# Reading a minibinder's interface with Stage III sporulation protein D

How does a small helical protein hold on to a surface that is both charged and greasy? Our target, Stage III sporulation protein D from Eubacteriales, offers a mostly helical site where lysine, arginine and a few acids lie among aromatic rings. A binder has to cover the rings while finding partners, or leaving water, for the charges.

The target sequence: MERNIERILREARYVLENKCTVREGAKKFGVSKSTFHADITYKLKDVDKETYEKVQRLMDYHFSIRHLRGGEATKRKYKQSKTPV

Our starting point, a 90-residue minibinder: SERLRRLQAELARVRKRHLRAGHRFAQTDNQAAPDDRAAQREARRAKRVHARISDEMDRVSDQLGEVIGLLELAEEEAEEEGGAASALNQ

Folding the sequences together gives this model.
Amino acid sequence: MERNIERILREARYVLENKCTVREGAKKFGVSKSTFHADITYKLKDVDKETYEKVQRLMDYHFSIRHLRGGEATKRKYKQSKTPV
Amino acid sequence: SERLRRLQAELARVRKRHLRAGHRFAQTDNQAAPDDRAAQREARRAKRVHARISDEMDRVSDQLGEVIGLLELAEEEAEEEGGAASALNQ
């Protein structure tokens, strides 16, 4: 049976290699967003602090640009919905 | 705009709540031995709270993104029309 520590390290490695969000990582590993978030935000700290700090910087980056991504999606959606004429 | 500032403030507040709920879930999950039924229920409860706040944070973030996108579109239209003031700043 695989230990929680090994799972957490695989999750963290995937996040750093792919620059993925919590939603994307949770889907990849077949777990809930809550489980994935807890794994990489809180449990990882006790497993490998250096990796934890790298992952947290990436998560902060994703959060800080989330509104820009949403704004671009809204603009695209608006342009699609207004083009039938 | 007032809506933009309100949503930004709300996002900051819900993010803090989300982080605290995530910490609580991780703590209770770590403490829940597989055969300890009461501890397992507490971890599931904490997980549900964390998930509900995550959904709230997602909704606020989506609203903020939508407002930003619409403001940018209106600003782009105003610039194309020779810089006439737009309703974006309302």
């Amino acid at each position: 049976m695989e230990r929680n520590i090994e799972r957490i390290l695989r999750e963290a490695r995937y996040v750093l290699e792919n620059k993925c969000t919590v939603r994307e990582g949770a889907k990849k590993f077949g777990v809930s967003k809550s489980t994935f978030h807890a794994d990489i935000t809180y449990k990882l700290k006790d497993v490998d602090k250096e990796t934890y700090e790298k992952v947290q910087r990436l998560m902060d980056y994703h959060f800080s640009i989330r509104h820009l991504r949403g704004g671009e999606a809204t603009k695209r959606k608006y342009k699609q919905s207004k083009t039938p004429v | 705009s007032e809506r933009l500032r309100r949503l930004q403030a709300e996002l900051a507040r819900v993010r803090k709540r989300h982080l605290r709920a995530g910490h609580r879930f991780a703590q209770t999950d770590n403490q829940a031995a597989p055969d300890d039924r009461a501890a397992q229920r507490e971890a599931r409860r904490a997980k549900r709270v964390h998930a509900r706040i995550s959904d709230e944070m997602d909704r606020v973030s989506d609203q903020l993104g939508e407002v930003i996108g619409l403001l940018e579109l209106a600003e782009e239209e105003a610039e194309e029309e020779g810089g006439a003031a737009s309703a974006l700043n309302q």

Every structure and outcome here is computed rather than measured, with a model's assessment of the interface standing in for binding. The binder meets the site with two helices, and each design modifies the current lead, initially this starting sequence. Names such as H37 refer to the target, while binder residues go by position.

## 1. Position 18

We begin in the first helix with H to Y at position 18, where the histidine rests against the target's H37. Computed binding goes up, and this design becomes the current lead.

Tyrosine keeps the same partner, and the binder's leucine at 73 now reaches K79. The larger ring may cover H37 better, though the contacts alone don't settle that.

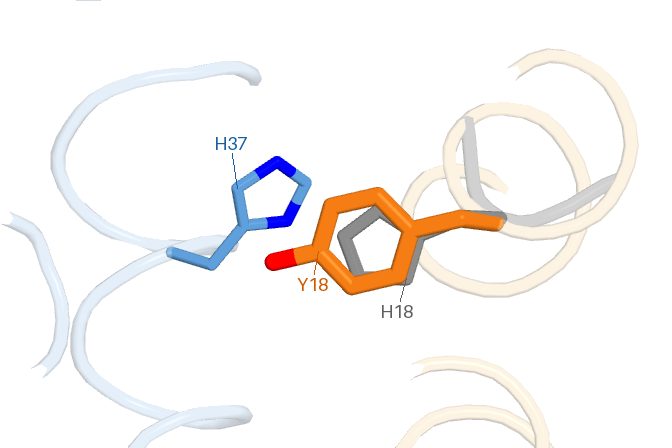
H to Y at position 18 beside H37, with the old side chain gray, the new one orange and target residues blue. The close-ups each come from a single predicted structure, whose polar contacts are dashed; a bond that most other predictions lack is treated as absent in the text.

## 2. Position 23

Next comes H to Q at position 23, another histidine, this one leaning on the target's Y42. The modelled interaction is essentially unchanged, so the lead stands.

Glutamine lies against Y42 too, which suggests this contact needs no ring.

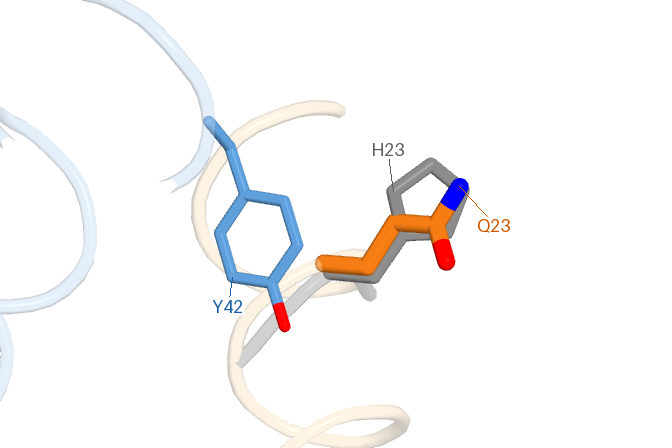
H to Q at position 23, with the target's Y42.

## 3. Position 57

In the second helix, we have M to Q at position 57, where methionine only grazes F63 and R66. The calculation has no real preference, and methionine stays.

Glutamine still brushes F63. So light a contact probably leaves little to lose.

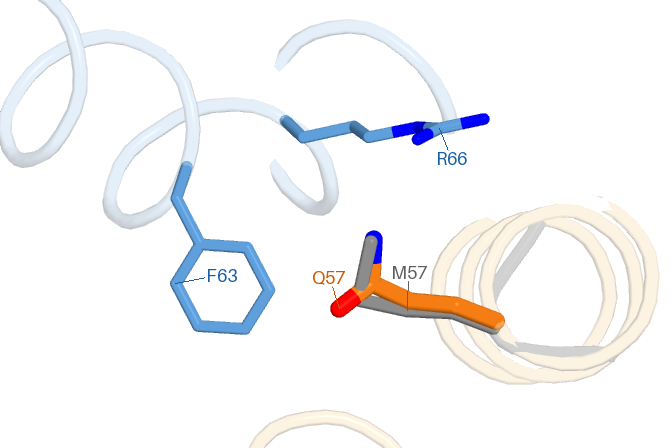
M to Q at position 57, with the target's F63 and R66.

## 4. Positions 47 and 54

Now take two replacements together: K to E at position 47 and S to D at position 54. The lysine lies against S34, and the serine just reaches K33. The pair is predicted to strengthen binding, and both enter the lead.

Glutamate keeps the S34 contact and hydrogen-bonds to S32, while aspartate forms salt bridges with K33 and R66. The binder's phenylalanine at 25 picks up T35, and its histidine at 50 loses a hydrogen bond to H37. Acids plausibly suit this basic patch, but we cannot divide the credit between them.

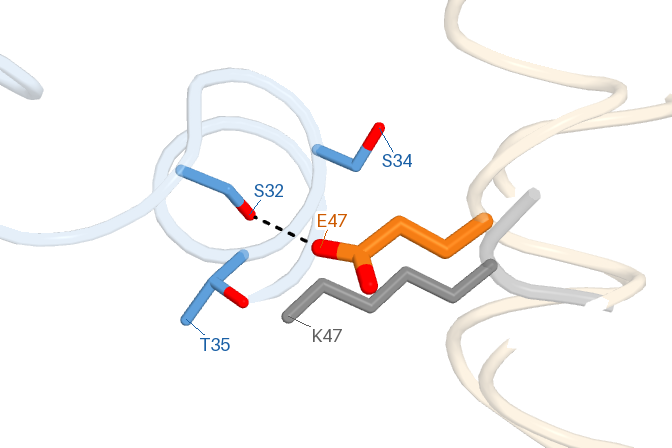
K to E at position 47, with the target's S32, S34 and T35.

## 5. Position 73

Consider L to E at position 73, whose leucine sits against K75 and Y78. Computed binding holds level, and we keep leucine.

Glutamate retains only Y78 and finds no salt bridge, despite the lysines nearby.

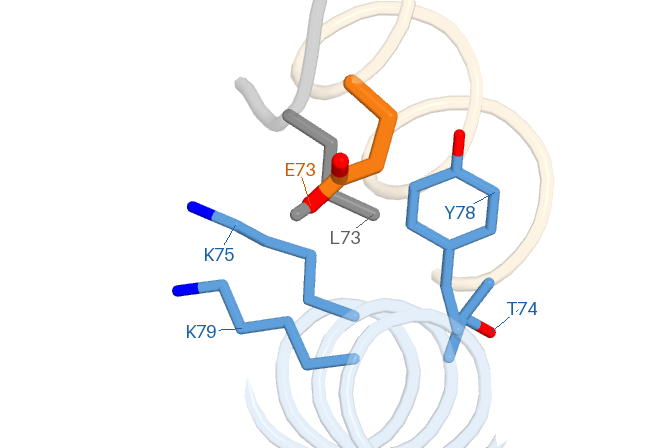
L to E at position 73, with the target's T74, K75, Y78 and K79.

## 6. Position 19

What about L to I at position 19, where a hydrogen bond involving the backbone links leucine to Y42? The modelled interaction gets weaker, so leucine remains.

Isoleucine makes no lasting contact, and position 25 loses T35. Branching closer to the backbone may shift the local fit enough to break that hydrogen bond.

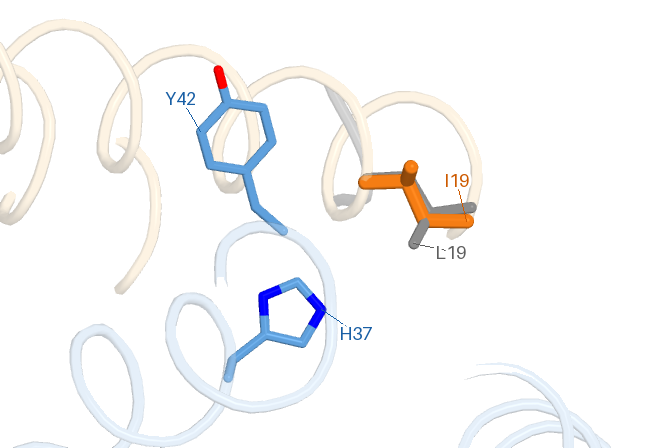
L to I at position 19, with the target's H37 and Y42.

## 7. Position 15

Here is a charge reversal, R to E at position 15. Arginine pairs with the target's D60 and rests on F63. The replacement is disfavored by the calculation and is dropped.

Glutamate still touches F63, but the salt bridge is gone. Setting one acid near another probably adds to the cost.

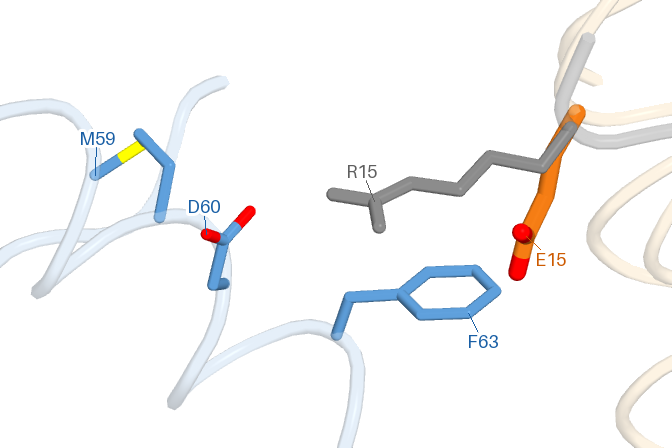
R to E at position 15, with the target's M59, D60 and F63.

## 8. Position 77

We turn to E to Y at position 77, where glutamate hydrogen-bonds to Y78. Predicted binding hardly moves, and the lead is unchanged.

Tyrosine settles against K82 instead, apparently an even trade.

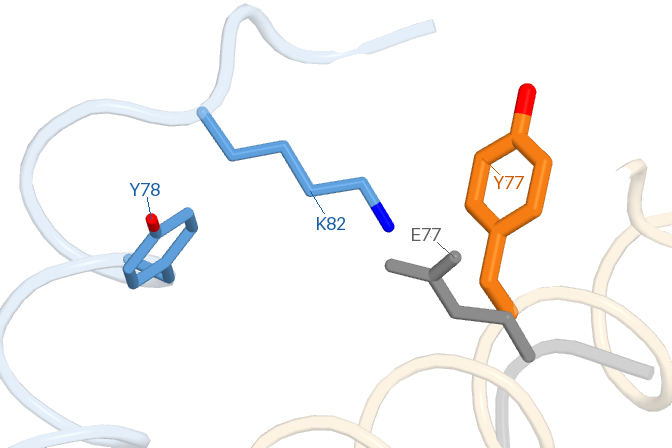
E to Y at position 77, with the target's Y78 and K82.

## 9. Position 66

This design makes E to L at position 66, where glutamate skims G70, G71 and T74. It is expected to bind about as well as the lead, which we retain.

Leucine only skims T74. Position 65 gains a backbone hydrogen bond to T74 while position 57 loses F63, changes that may offset each other.

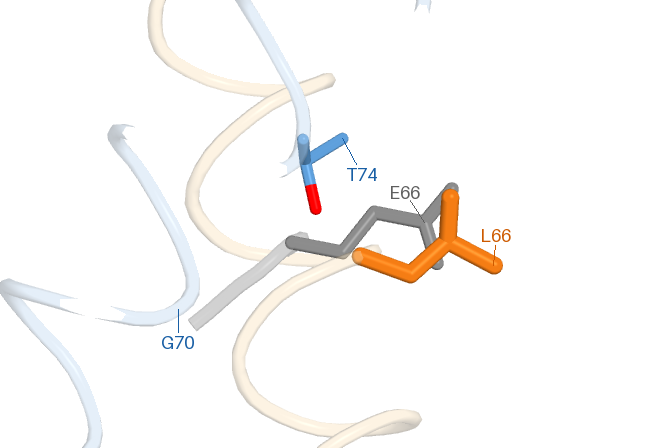
E to L at position 66, with the target's G70 and T74.

## 10. Positions 29 and 66

Now combine D to N at position 29 with E to M at position 66. The aspartate has a salt bridge to K43, and the glutamate has those same faint contacts. The calculation is indifferent, so neither is kept.

Asparagine loses hold of the target, methionine lies against T74, and position 25 loses T35. Either the K43 bridge matters little or the new contact makes up for it.

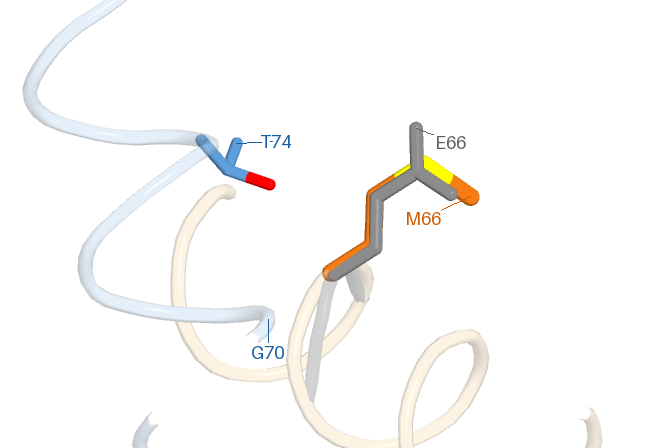
E to M at position 66, with the target's G70 and T74.

## 11. Positions 70 and 73

We pair L to T at position 70 with L to Y at position 73. The first leucine touches T74, the second K75 and Y78. Computed binding stays about where it was, and both leucines remain.

Threonine meets Y78, while tyrosine spreads over K75, Y78 and K79 and hydrogen-bonds to the Y78 backbone. Notice that a richer set of contacts need not improve the prediction.

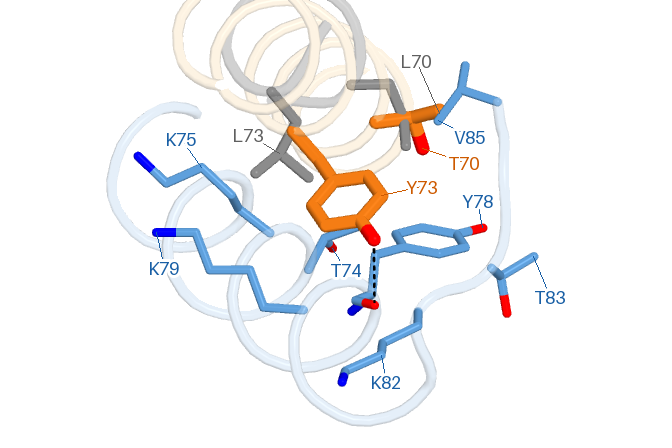
L to Y at position 73 and L to T at position 70, with target residues including T74, K75, Y78 and K79.

## 12. Position 77

Back at the glutamate that hydrogen-bonds to Y78, we try E to R at position 77. The modelled interaction is much the same, and the lead stands.

Arginine merely brushes Y78. With tyrosine also tolerated, that hydrogen bond looks dispensable.

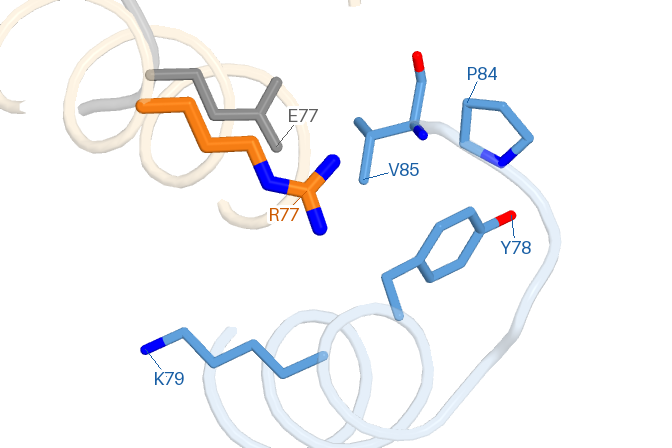
E to R at position 77, with the target's Y78, K79, P84 and V85.

## 13. Positions 66 and 72

Next are E to D at position 66 and E to Q at position 72. The former glutamate lightly touches G70, G71 and T74; the latter lies along K75 in a salt bridge. No clear change in binding is predicted, and neither is carried forward.

Aspartate hydrogen-bonds to T74, and glutamine stays against K75 without the charge pairing. Gain and loss may cancel, or both may be small.

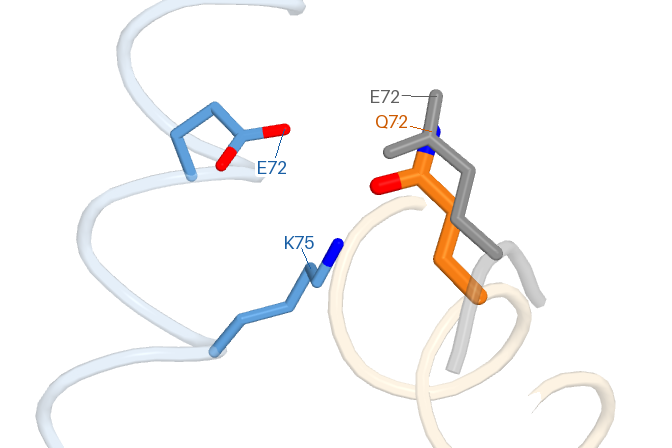
E to Q at binder position 72, with the target's E72 and K75.

## 14. Position 61

Take S to F at position 61, where serine touches R66 and hydrogen-bonds to the backbone of H67. This design is expected to be a stronger binder and takes over as the current lead.

Phenylalanine contacts F63, R66 and H67 together. Position 65 gains a backbone hydrogen bond to T74 and position 68 reaches G71, while 47 loses S34 and 64 loses H67. The ring probably fills space that serine left open, outweighing serine's lost hydrogen bond.

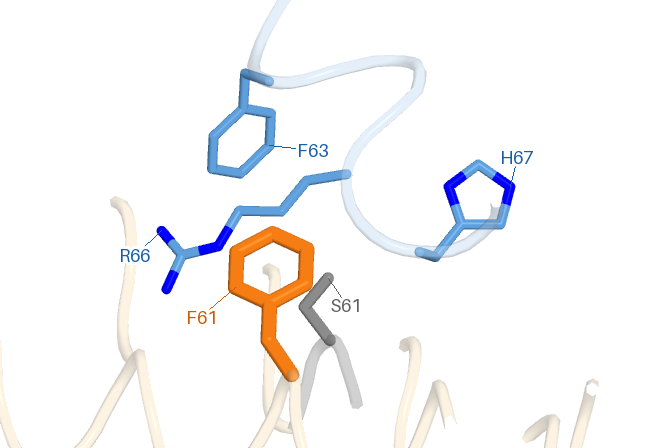
S to F at position 61, with the target's F63, R66 and H67.

## 15. Positions 29 and 70

Now we make D to L at position 29 and L to S at position 70, whose old residues bridge to K43 and touch T74, respectively. Computed binding shows little difference, so the lead is kept.

Both newcomers only graze those partners, and position 47 regains S34. Once again, the K43 bridge seems expendable.

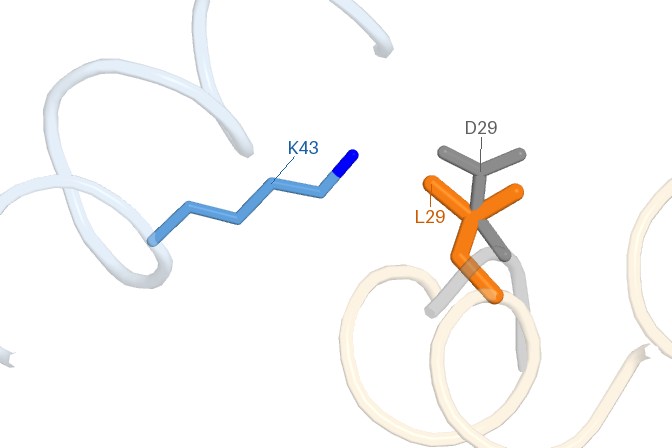
D to L at position 29, with the target's K43.

## 16. Positions 22 and 58

Two alanines come next: G to A at position 22 and D to A at position 58. Glycine sits just within reach of H37 and Y42, and aspartate forms salt bridges with K33 and R66. Computed binding goes down sharply, and both are discarded.

Neither alanine holds a contact, and position 70 loses T74. The missing salt bridges are a likely cause, but an added methyl at 22 could also crowd the interface. This design cannot separate the two.

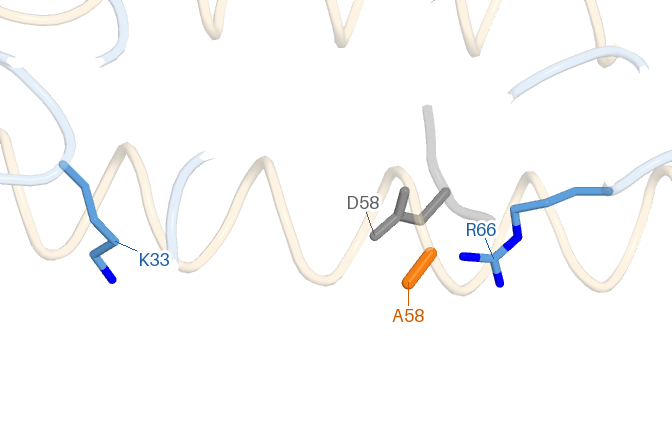
D to A at position 58, with the target's K33 and R66.

## 17. Position 70

Here we have L to Q at position 70, where leucine rests on T74. The calculation treats the two about equally, and leucine stays.

Glutamine makes only glancing contact with T74. As the threonine and serine designs hinted, this position seems not to need a hydrophobic residue.

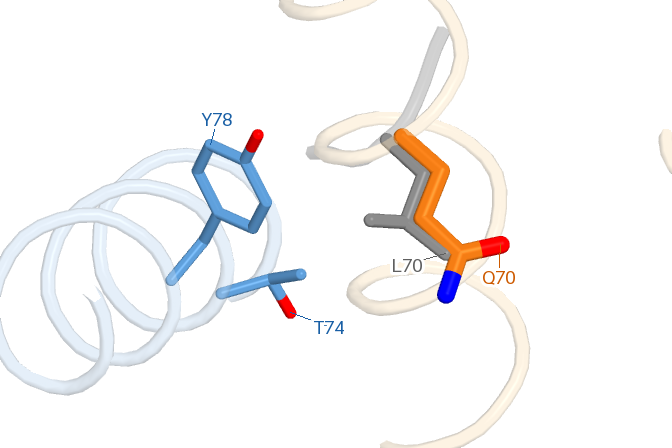
L to Q at position 70, with the target's T74 and Y78.

## 18. Position 65

Consider G to S at position 65, which has a backbone hydrogen bond to T74. The modelled interaction is about as strong as before, so glycine remains.

Serine keeps that bond and touches G70. The binder's glutamate at 66 engages K77 and Y78, while 70 loses T74 and 72 loses K75. The contacts seem to reshuffle without net gain.

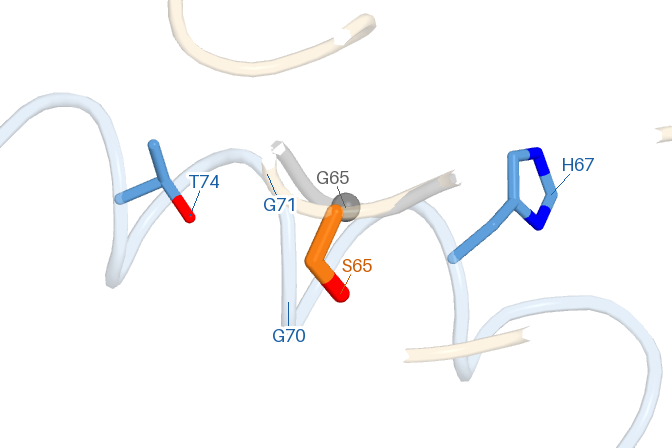
G to S at position 65, with the target's H67, G70, G71 and T74.

## What this target wants

The best design overall is design 14, carrying tyrosine at 18, glutamate at 47, aspartate at 54 and phenylalanine at 61. It is predicted to bind far more strongly than the start, with a confidently modelled interface.

Its sequence: SERLRRLQAELARVRKRYLRAGHRFAQTDNQAAPDDRAAQREARRAERVHARIDDEMDRVFDQLGEVIGLLELAEEEAEEEGGAASALNQ

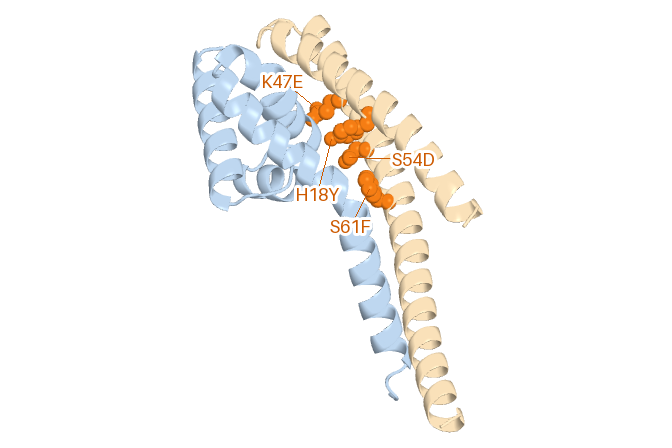
The final complex, with the target pale blue, the binder pale orange and side chains that differ from the start as orange spheres.

The predictions favor large aromatic side chains at two binder positions: tyrosine at 18 against H37, and phenylalanine at 61 among F63, R66 and H67. They also favor matched charges, with arginine at 15 facing D60 and aspartates at 54 and 58 by the basic patch of K33 and R66. Glutamate at 47 meets S32, though the evidence for 47, 54 and 58 comes only from paired replacements.

The calculation argues against an acid at 15, isoleucine in place of leucine at 19 beside Y42, and alanines at 22 and 58 together. Positions 23, 29 and 57, and those tried from 65 to 77, tolerate the replacements we have seen without predicted gain. What the predictions favor, then, is well-placed rings and complementary charges around the target's K33, H37 and D60 to H67.